The target is a Rha family transcriptional regulator from the Bacillus cereus group, possibly a single domain of the full protein. The binder is a nanobody of 113 residues, and both chains are numbered sequentially, without an antibody numbering scheme. The structures and binding effects described here, however plausible, are computed and have not been measured.

Target sequence: MSRLQAIQHPVSHLVFLEGNDLVTDSLTVADVFNKRHADVLKSIESLNCSKEFSERNFSLAEYKDAQQKIRPKYLLKRDGLMFWLWDIRVKELLK

Starting nanobody: DVQLQASGGGSVQAGGSLRLSCVASQNIDDDWLLGWYRQVPGSQRERVALIGRTRTAYAGSVEGRFTISRDNAKNSIYLQMNNLKPEDSAVYYCRASGDDEYWGQGTQVTVSS

Modelled complex:
Amino acid sequence: MSRLQAIQHPVSHLVFLEGNDLVTDSLTVADVFNKRHADVLKSIESLNCSKEFSERNFSLAEYKDAQQKIRPKYLLKRDGLMFWLWDIRVKELLK
Amino acid sequence: DVQLQASGGGSVQAGGSLRLSCVASQNIDDDWLLGWYRQVPGSQRERVALIGRTRTAYAGSVEGRFTISRDNAKNSIYLQMNNLKPEDSAVYYCRASGDDEYWGQGTQVTVSS
């Protein structure tokens, strides 16, 4: 399996290759959008979309944090990221 | 300190099924990251399946054939393995990551052609 590599650029900080797919992760999303990672995880888990869409676009993965403990993250495909962004925007507007 | 006890391994013909179980000595919280890994002697331990609060993930080589599940009321993690192949032969380890990381002792799965 190919090693992921982030593309260096403001937009490219959101995406990297996972095999043949262009993806980002929930850690990068949290950093770019100035949100707590835990809050990003919860928002992905509460998205109102079909299970098929969710499974295709949000993949559970793991990473080691600064204390070398294994923590969960999500890998997001482009469509998943766009839906997540739309959902957040709608919820903020409806407040 | 959490101890994990893995079981359910054994010998099976290709195409067969096995169900692995892993019982924790203490409660497993919903937000713990749980998984199954496998190792062939001389190789690095590889991830087979993960389960978080609501989502699962699988190695490509087992997707569609293996199903990870959890039963927090029984402090248990399961791996249902269907359509087994000789390349699935390995020692299978469960893992629970909560406030710390805990590993089971492993259970041998052997699949013959």
């Amino acid at each position: 399996m190919s090693r992921l590599q982030a593309i260096q650029h403001p937009v490219s900080h959101l995406v990297f290759l996972e095999g043949n797919d262009l993806v980002t992760d929930s850690l990068t999303v949290a950093d770019v959008f100035n949100k707590r990672h835990a809050d990003v995880l919860k928002s992905i888990e509460s998205l109102n979309c079909s299970k098929e869409f969710s499974e295709r676009n949000f993949s559970l993965a793991e990473y080691k944090d600064a204390q070398q403990k294994i923590r969960p993250k999500y890998l997001l495909k482009r469509d998943g990221l766009m839906f997540w962004l739309w959902d957040i925007r709608v919820k903020e507007l409806l407040k | 300190d959490v101890q994990l006890q893995a079981s359910g391994g054994g010998s099976v013909q290709a195409g067969g099924s096995l169900r692995l179980s892993c019982v924790a000595s203490q409660n497993i919280d919903d937000d713990w990251l749980l998984g199954w890994y496998r190792q062939v002697p001389g190789s690095q331990r590889e991830r087979v399946a993960l389960i978080g609060r609501t989502r699962t993930a699988y190695a490509g080589s087992v997707e569609g054939r293996f199903t990870i599940s959890r039963d927090n009321a029984k402090n248990s993690i399961y791996l249902q393995m269907n359509n087994l192949k000789p390349e699935d032969s390995a020692v299978y380890y469960c893992r629970a990551s909560g406030d710390d990381e805990y590993w089971g002792q492993g259970t041998q799965v052997t699949v013959s052609s």

The site combines helical residues of the target (L41, I44, E45, S54) with strand residues (F58, L60 to E62, Q68 to P72, Y74). L60, I70, P72 and Y74 offer nonpolar surface, while E45, E62 and K69 supply charge. In the starting model, the binder's L33 in CDR1 rests on L60 and P72. From CDR2, L50, R55 and A57 lie along L60 to E62, and R53 pairs with E45. The binder's Y37, R47 and R95 converge on E62, while the CDR3 backbone at G98 and D99 hydrogen-bonds to R71 and K69. Each variant is made from, and compared with, the best design so far, called the reference.

Put simply, L50E+G52N+E101T is predicted to make the binder stick to the target far less tightly. The variant cannot be placed reliably on the target, so its new contacts are unknown. The binder's L50 in CDR2 had lain against the target's A61 and E62, and a glutamate there could repel E62. G52 had only grazed L60, and E101 in CDR3 had rested on I70. No single mutation can be blamed.

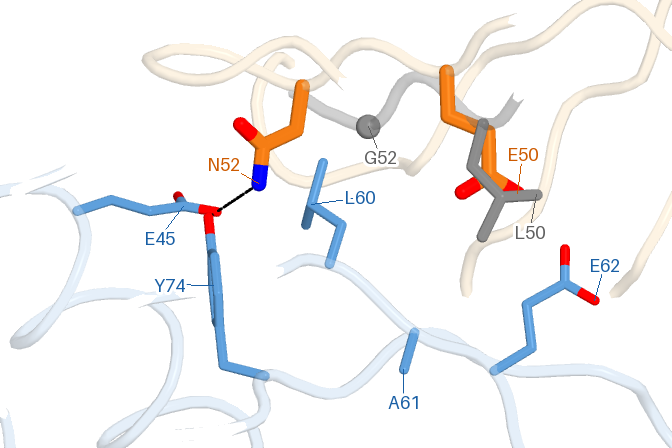
L50E and G52N near the target's E45, L60, A61, E62 and Y74, with old side chains in gray, new ones in orange and target residues in blue. The close-ups each come from a single predicted structure, whose polar contacts are dashed; the description keeps to bonds found in a majority of the models.

If the binder takes on S97I+G98K+D99R, its engagement with the target will likely be severely impaired. Again no dependable complex emerges. In the reference, these CDR3 residues brush the target's I70 and form backbone hydrogen bonds to R71 and K69. Three larger side chains may distort the loop, and two bring positive charge toward an already basic strand.

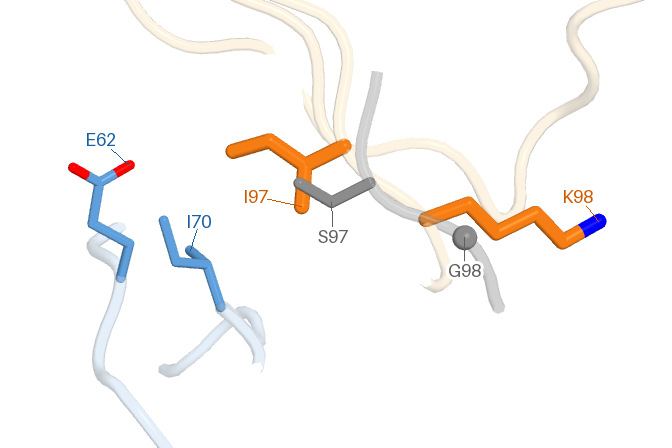
G98K and S97I beside the target's E62 and I70.

The I28V+G52W+T54R variant probably binds the target far better, and it becomes the reference. Where glycine hardly reached L60, W52 in CDR2 covers the target's L41, L60, P72 and Y74, although the binder's L33 loses touch with L60. Neither V28 in CDR1 nor R54 in CDR2 makes a lasting contact. Burial of nonpolar surface by the indole is the natural inference, though the three mutations are not separated.

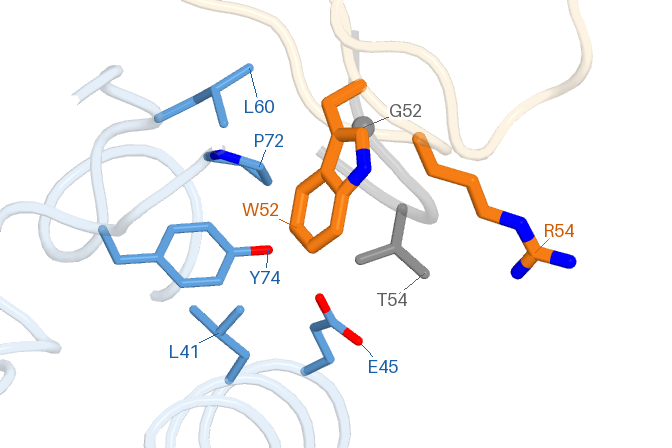
G52W and T54R with the target's L41, E45, L60, P72 and Y74.

In terms of predicted binding, E101G is neither a gain nor a loss relative to the reference. Removing this CDR3 side chain removes its contact with the target's I70, which suggests that the glutamate contributes little on balance. The mutation is not retained.

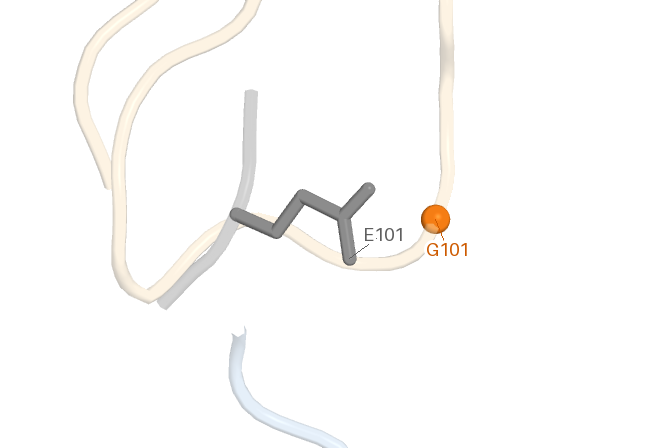
E101G, with the old binder laid onto the new pose and no target residue near enough to draw.

The L50M+R53Y+S97D variant is expected to be a weaker binder than the reference. M50 keeps the leucine's contacts with the target's L60, A61 and E62, but Y53 gives up the salt bridge to E45, and D97 only skims K69, I70 and R71 where serine had sat against I70. The binder's R95 also loses its bridge to E62. New bridges from R54 to E45 and from R47 to E62, and a contact between L33 and I70, apparently do not compensate.

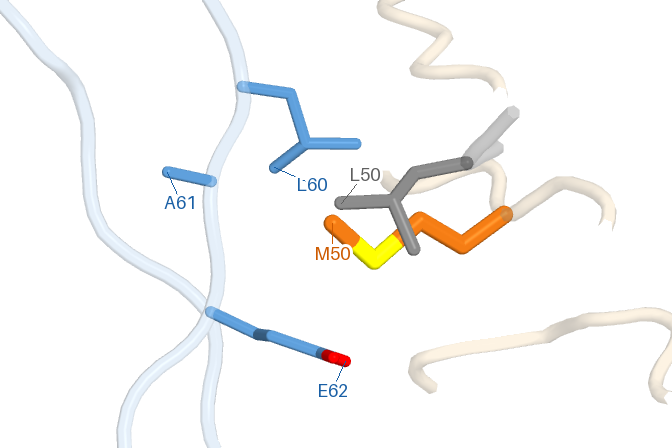
L50M against the target's L60, A61 and E62.

Following L33R+R95Y, the target is predicted to be bound far worse than by the reference. The model settles on no clear arrangement. In the reference, the binder's L33 touches the target's E62 and P72, and R95 in CDR3 pairs with E62. The variant thus puts charge at a partly nonpolar contact while removing a charge partner, and either change could be costly.

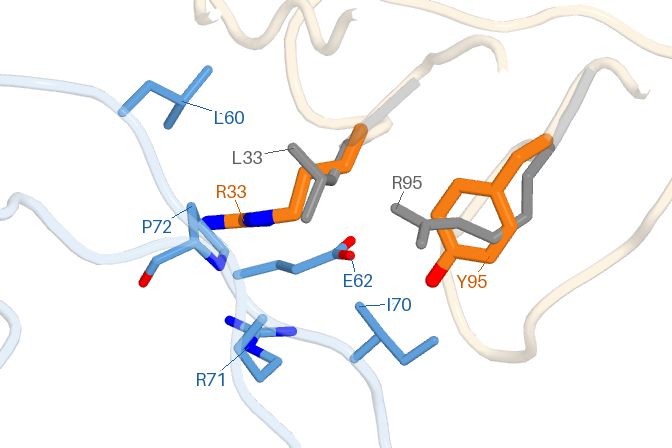
L33R and R95Y laid onto the earlier design's pose, with the target's L60, E62, I70, R71 and P72.

In the model, D100S+E101D leaves the binder sticking to the target much as before. S100 in CDR3 loses the aspartate's salt bridge to the target's K69, and the backbone bond from D99 to K69 goes too. D101 still touches I70, and the binder's R47 gains a bridge to E62. The K69 interactions therefore seem dispensable or readily offset, and the reference stands.

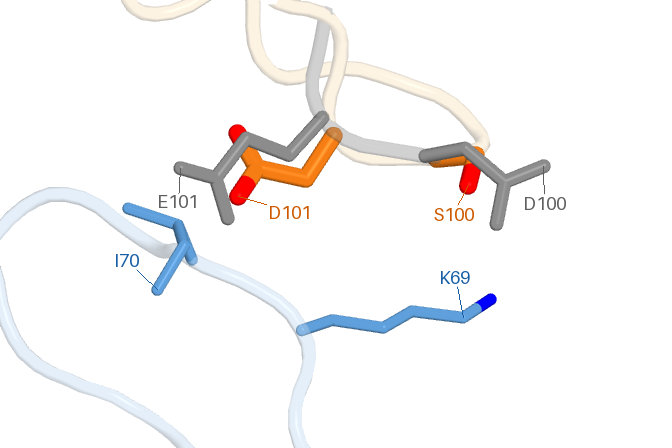
E101D and D100S beside the target's K69 and I70.

With W52Y+E101L, engagement with the target will likely be enhanced, and both mutations are carried forward. Y52 no longer reaches the target's L41 but retains L60, P72 and Y74, while L101 meets I70 with a nonpolar side chain in place of a charged one. The binder's L33 regains L60 as R55 leaves it, R47 pairs with E62, and S97 hydrogen-bonds to the backbone of I70. The smaller ring may let its neighbors settle more closely, but the credit cannot be divided between the two mutations.

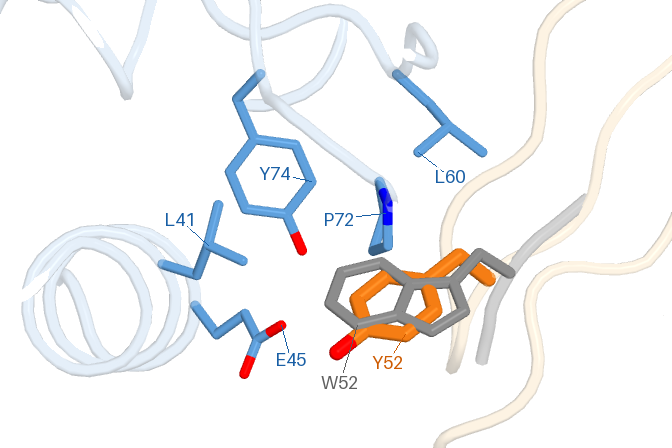
W52Y among the target's L41, E45, L60, P72 and Y74.

The L101I variant probably binds the target about as well as the reference and is set aside. Isoleucine lies against the target's I70 as leucine does, so the branching of this CDR3 side chain seems unimportant. The binder's S97 loses its hydrogen bond to I70 and L33 picks up E62, with no evident net effect.

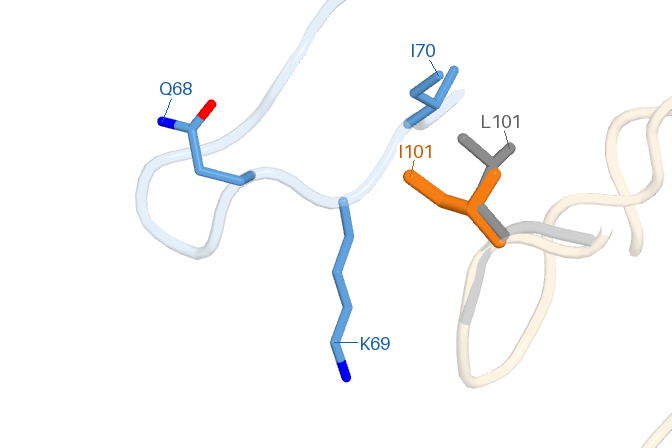
L101I near the target's Q68, K69 and I70.

As far as computed binding goes, V28I+Y52F is level with the reference, which is kept. The binder's residue 28 stays clear of the target in either form, and F52 covers the same L60, P72 and Y74 as tyrosine. The ring, more than its hydroxyl, appears to be what this surface uses.

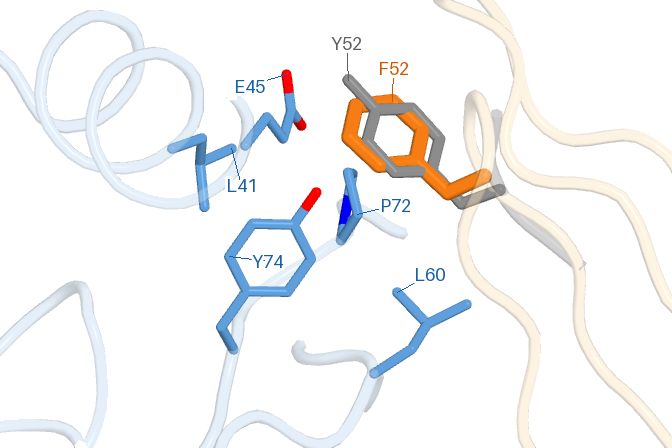
Y52F with the target's L41, E45, L60, P72 and Y74.

The Y52N variant is predicted to be a far weaker binder than the reference. The short, polar asparagine keeps the target's L60 but loses P72 and Y74. Hydrogen bonds from the binder's R55 to the F58 backbone and from G98 to R71 also disappear, and added contacts by L33, R54 and R55 do not make up the deficit. This single mutation shows the value of residue 52, whose ring presumably both buries the patch and steadies the surrounding loops.

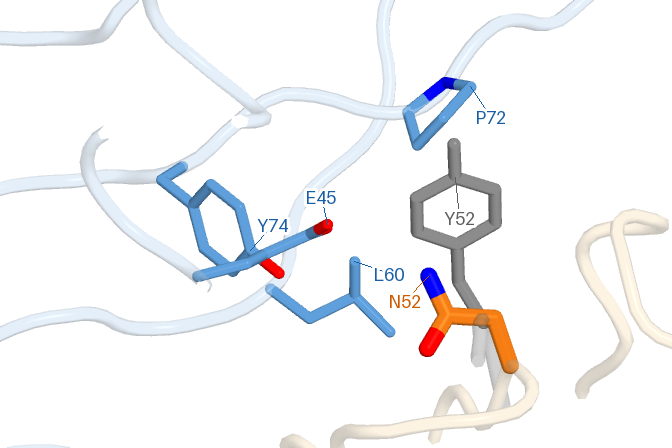
Y52N beside the target's E45, L60, P72 and Y74.

After L33R, the target is expected to be bound much more poorly than by the reference. No trustworthy placement is found. The binder's leucine had nestled against the target's L60, R71 and P72, where a guanidinium group would plausibly be partly buried and close to a like charge. This mutation alone could account for the earlier result with L33R+R95Y, which leaves the effect of R95Y unknown.

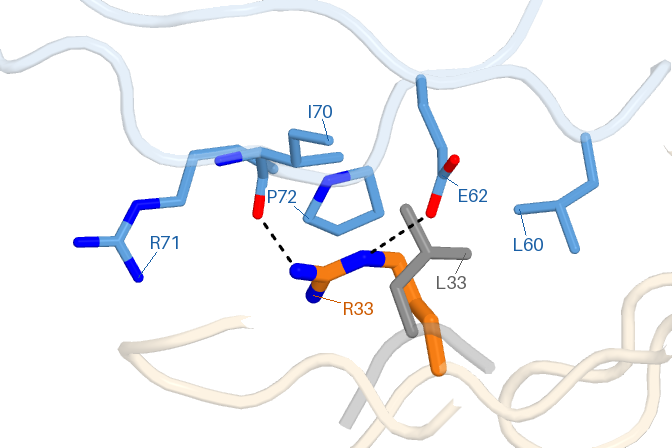
L33R with the target's L60, E62, I70, R71 and P72.

Put simply, L50I is predicted to leave the binder's hold on the target unchanged. I50 keeps the target's L60 and A61 but not E62, and the binder's L33 slips off L60. This CDR2 position seems to tolerate a change of aliphatic shape, and leucine stays.

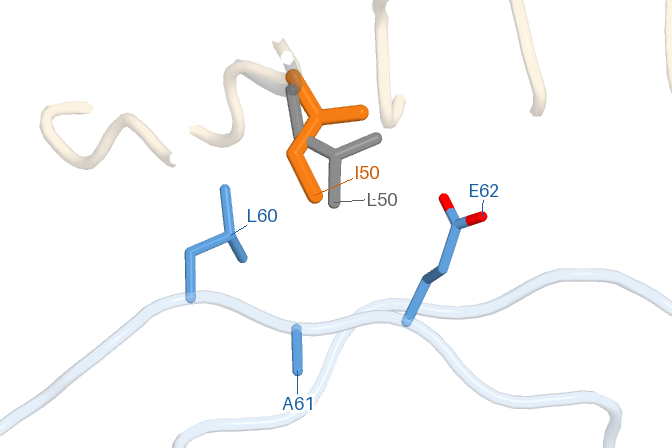
L50I next to the target's L60, A61 and E62.

If the binder takes on R55N, its engagement with the target will likely be preserved. The CDR2 arginine hydrogen-bonds to the target's S54 and the F58 backbone, whereas asparagine bonds to Y74, which both residues touch. The binder's L50 loses E62, and Y52 loses Y74. One set of polar contacts apparently substitutes for another, and the reference is unchanged.

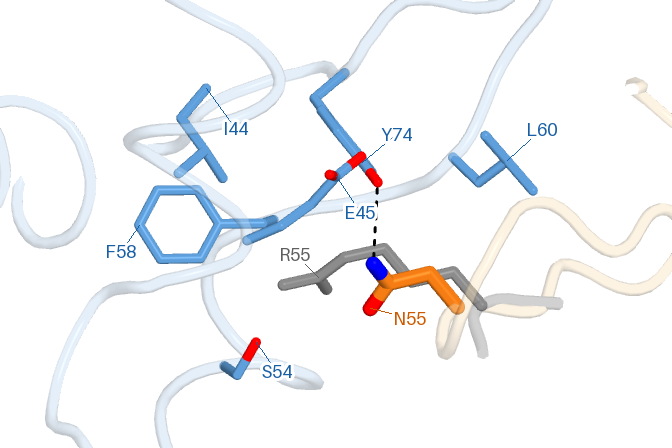
R55N among the target's I44, E45, S54, F58, L60 and Y74.

The L33F variant probably binds the target better, and it replaces the reference. F33 keeps the leucine's contacts with the target's L60, R71 and P72 and extends to E62 and I70. The binder's R95 and framework W103 now lean on I70, and R55 returns to L60. The gain comes despite the loss of the R95 bridge to E62 and of S97's packing against I70, suggesting that filling this space with a broad nonpolar ring outweighs both.

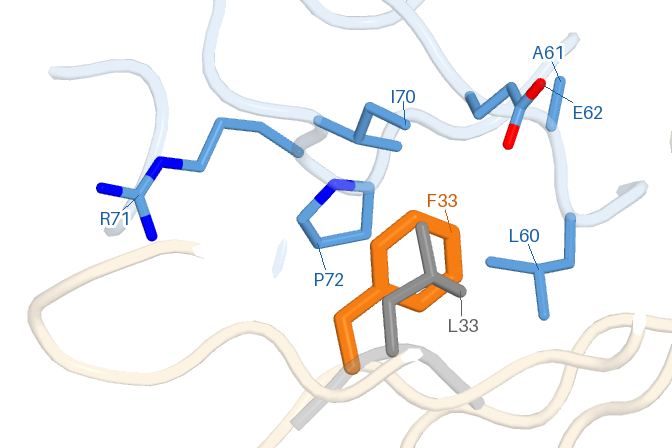
L33F with the target's L60, A61, E62, I70, R71 and P72.

In terms of modelled binding, L50M is neither an advance nor a retreat, and it is not adopted. The binder's methionine touches the target's L60, A61 and E62 just as leucine does. Its neutrality here suggests that the earlier loss with L50M+R53Y+S97D came from one or both of the other mutations, although the background has since changed.

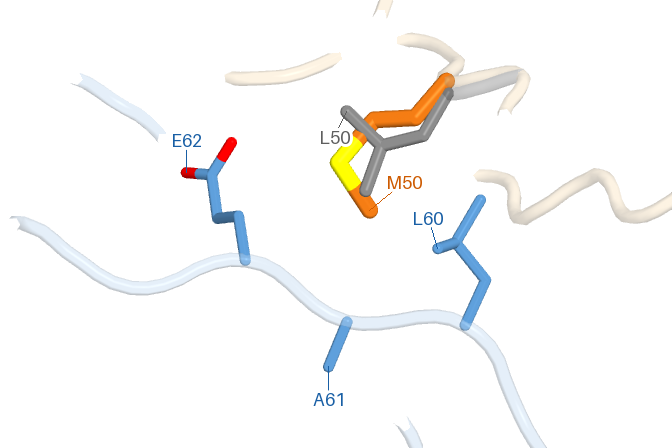
L50M alongside the target's L60, A61 and E62.

The Y52P+T56I variant is computed to be a much weaker binder than the reference. Its position on the target is too uncertain to yield contacts. Proline removes the ring that covered the target's L60, P72 and Y74 and may also bend CDR2. The binder's T56 had been only at the fringe of L60, and the role of its replacement is unresolved.

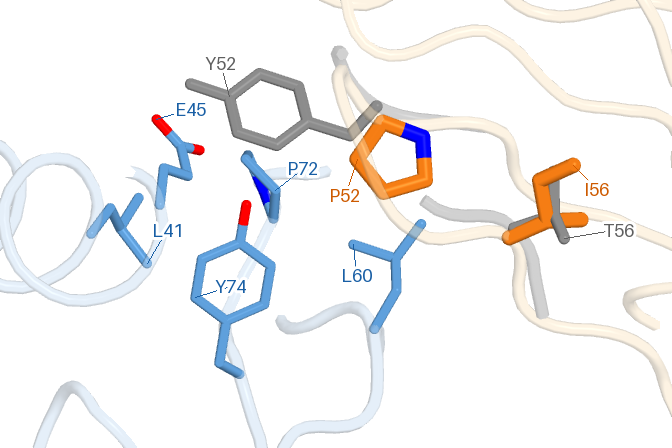
Y52P and T56I laid onto the earlier design's pose, with the target's L41, E45, L60, P72 and Y74.

Following Y52D+G98F, the target is predicted to be bound far worse than by the reference. D52 still touches the target's L60 and P72, but it loses Y74 and brings a negative charge close to E45. F98 in CDR3 keeps the backbone bond to R71. The binder's D100 loses its bridge to K69 and W103 leaves I70, while R95 pairs with E62 again. Loss of the ring at 52 and charge repulsion are likely causes, though G98F may contribute.

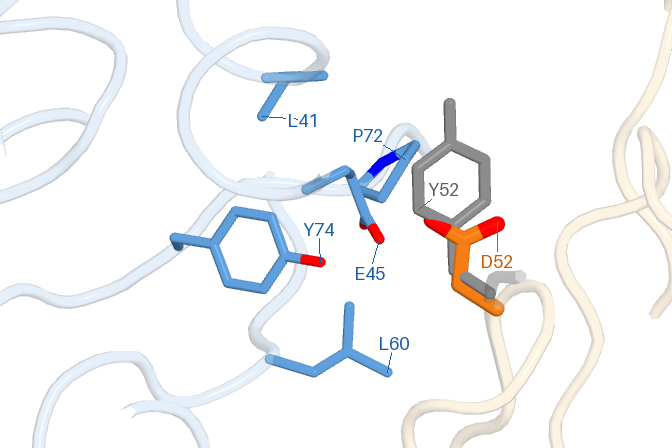
Y52D near the target's L41, E45, L60, P72 and Y74.

The best design overall carries I28V+L33F+G52Y+T54R+E101L. It is predicted to bind far better than the starting nanobody, and its interface is modelled with confidence.

Final sequence: DVQLQASGGGSVQAGGSLRLSCVASQNVDDDWFLGWYRQVPGSQRERVALIYRRRTAYAGSVEGRFTISRDNAKNSIYLQMNNLKPEDSAVYYCRASGDDLYWGQGTQVTVSS

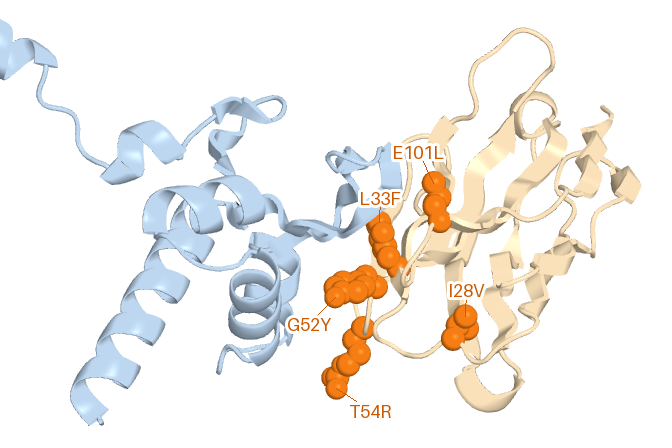
The final complex, with the target in pale blue, the binder in pale orange and side chains that differ from the start as orange spheres.

The predictions favor a binder that covers the target's L60, I70, P72 and Y74 with aromatic rings at positions 33 and 52. Phenylalanine does better than leucine at 33, and tyrosine and phenylalanine appear interchangeable at 52. Position 50 accepts leucine, isoleucine or methionine. Around this core, the best design keeps R53 paired with the target's E45, Y37 bonded to E62, and the CDR3 backbone bonded to the strand from K69 to R71. The binder's positions 55, 100 and 101 seem permissive, and residue 28 makes no steady contact.

The predictions most clearly disfavor arginine at binder position 33 and the exchange of the ring at 52 for a short polar residue. With less certainty, because these mutations are tested only in combination, they also argue against acidic residues facing the target's E45 or E62, proline at 52, and bulky or basic residues at 97 to 99 in CDR3.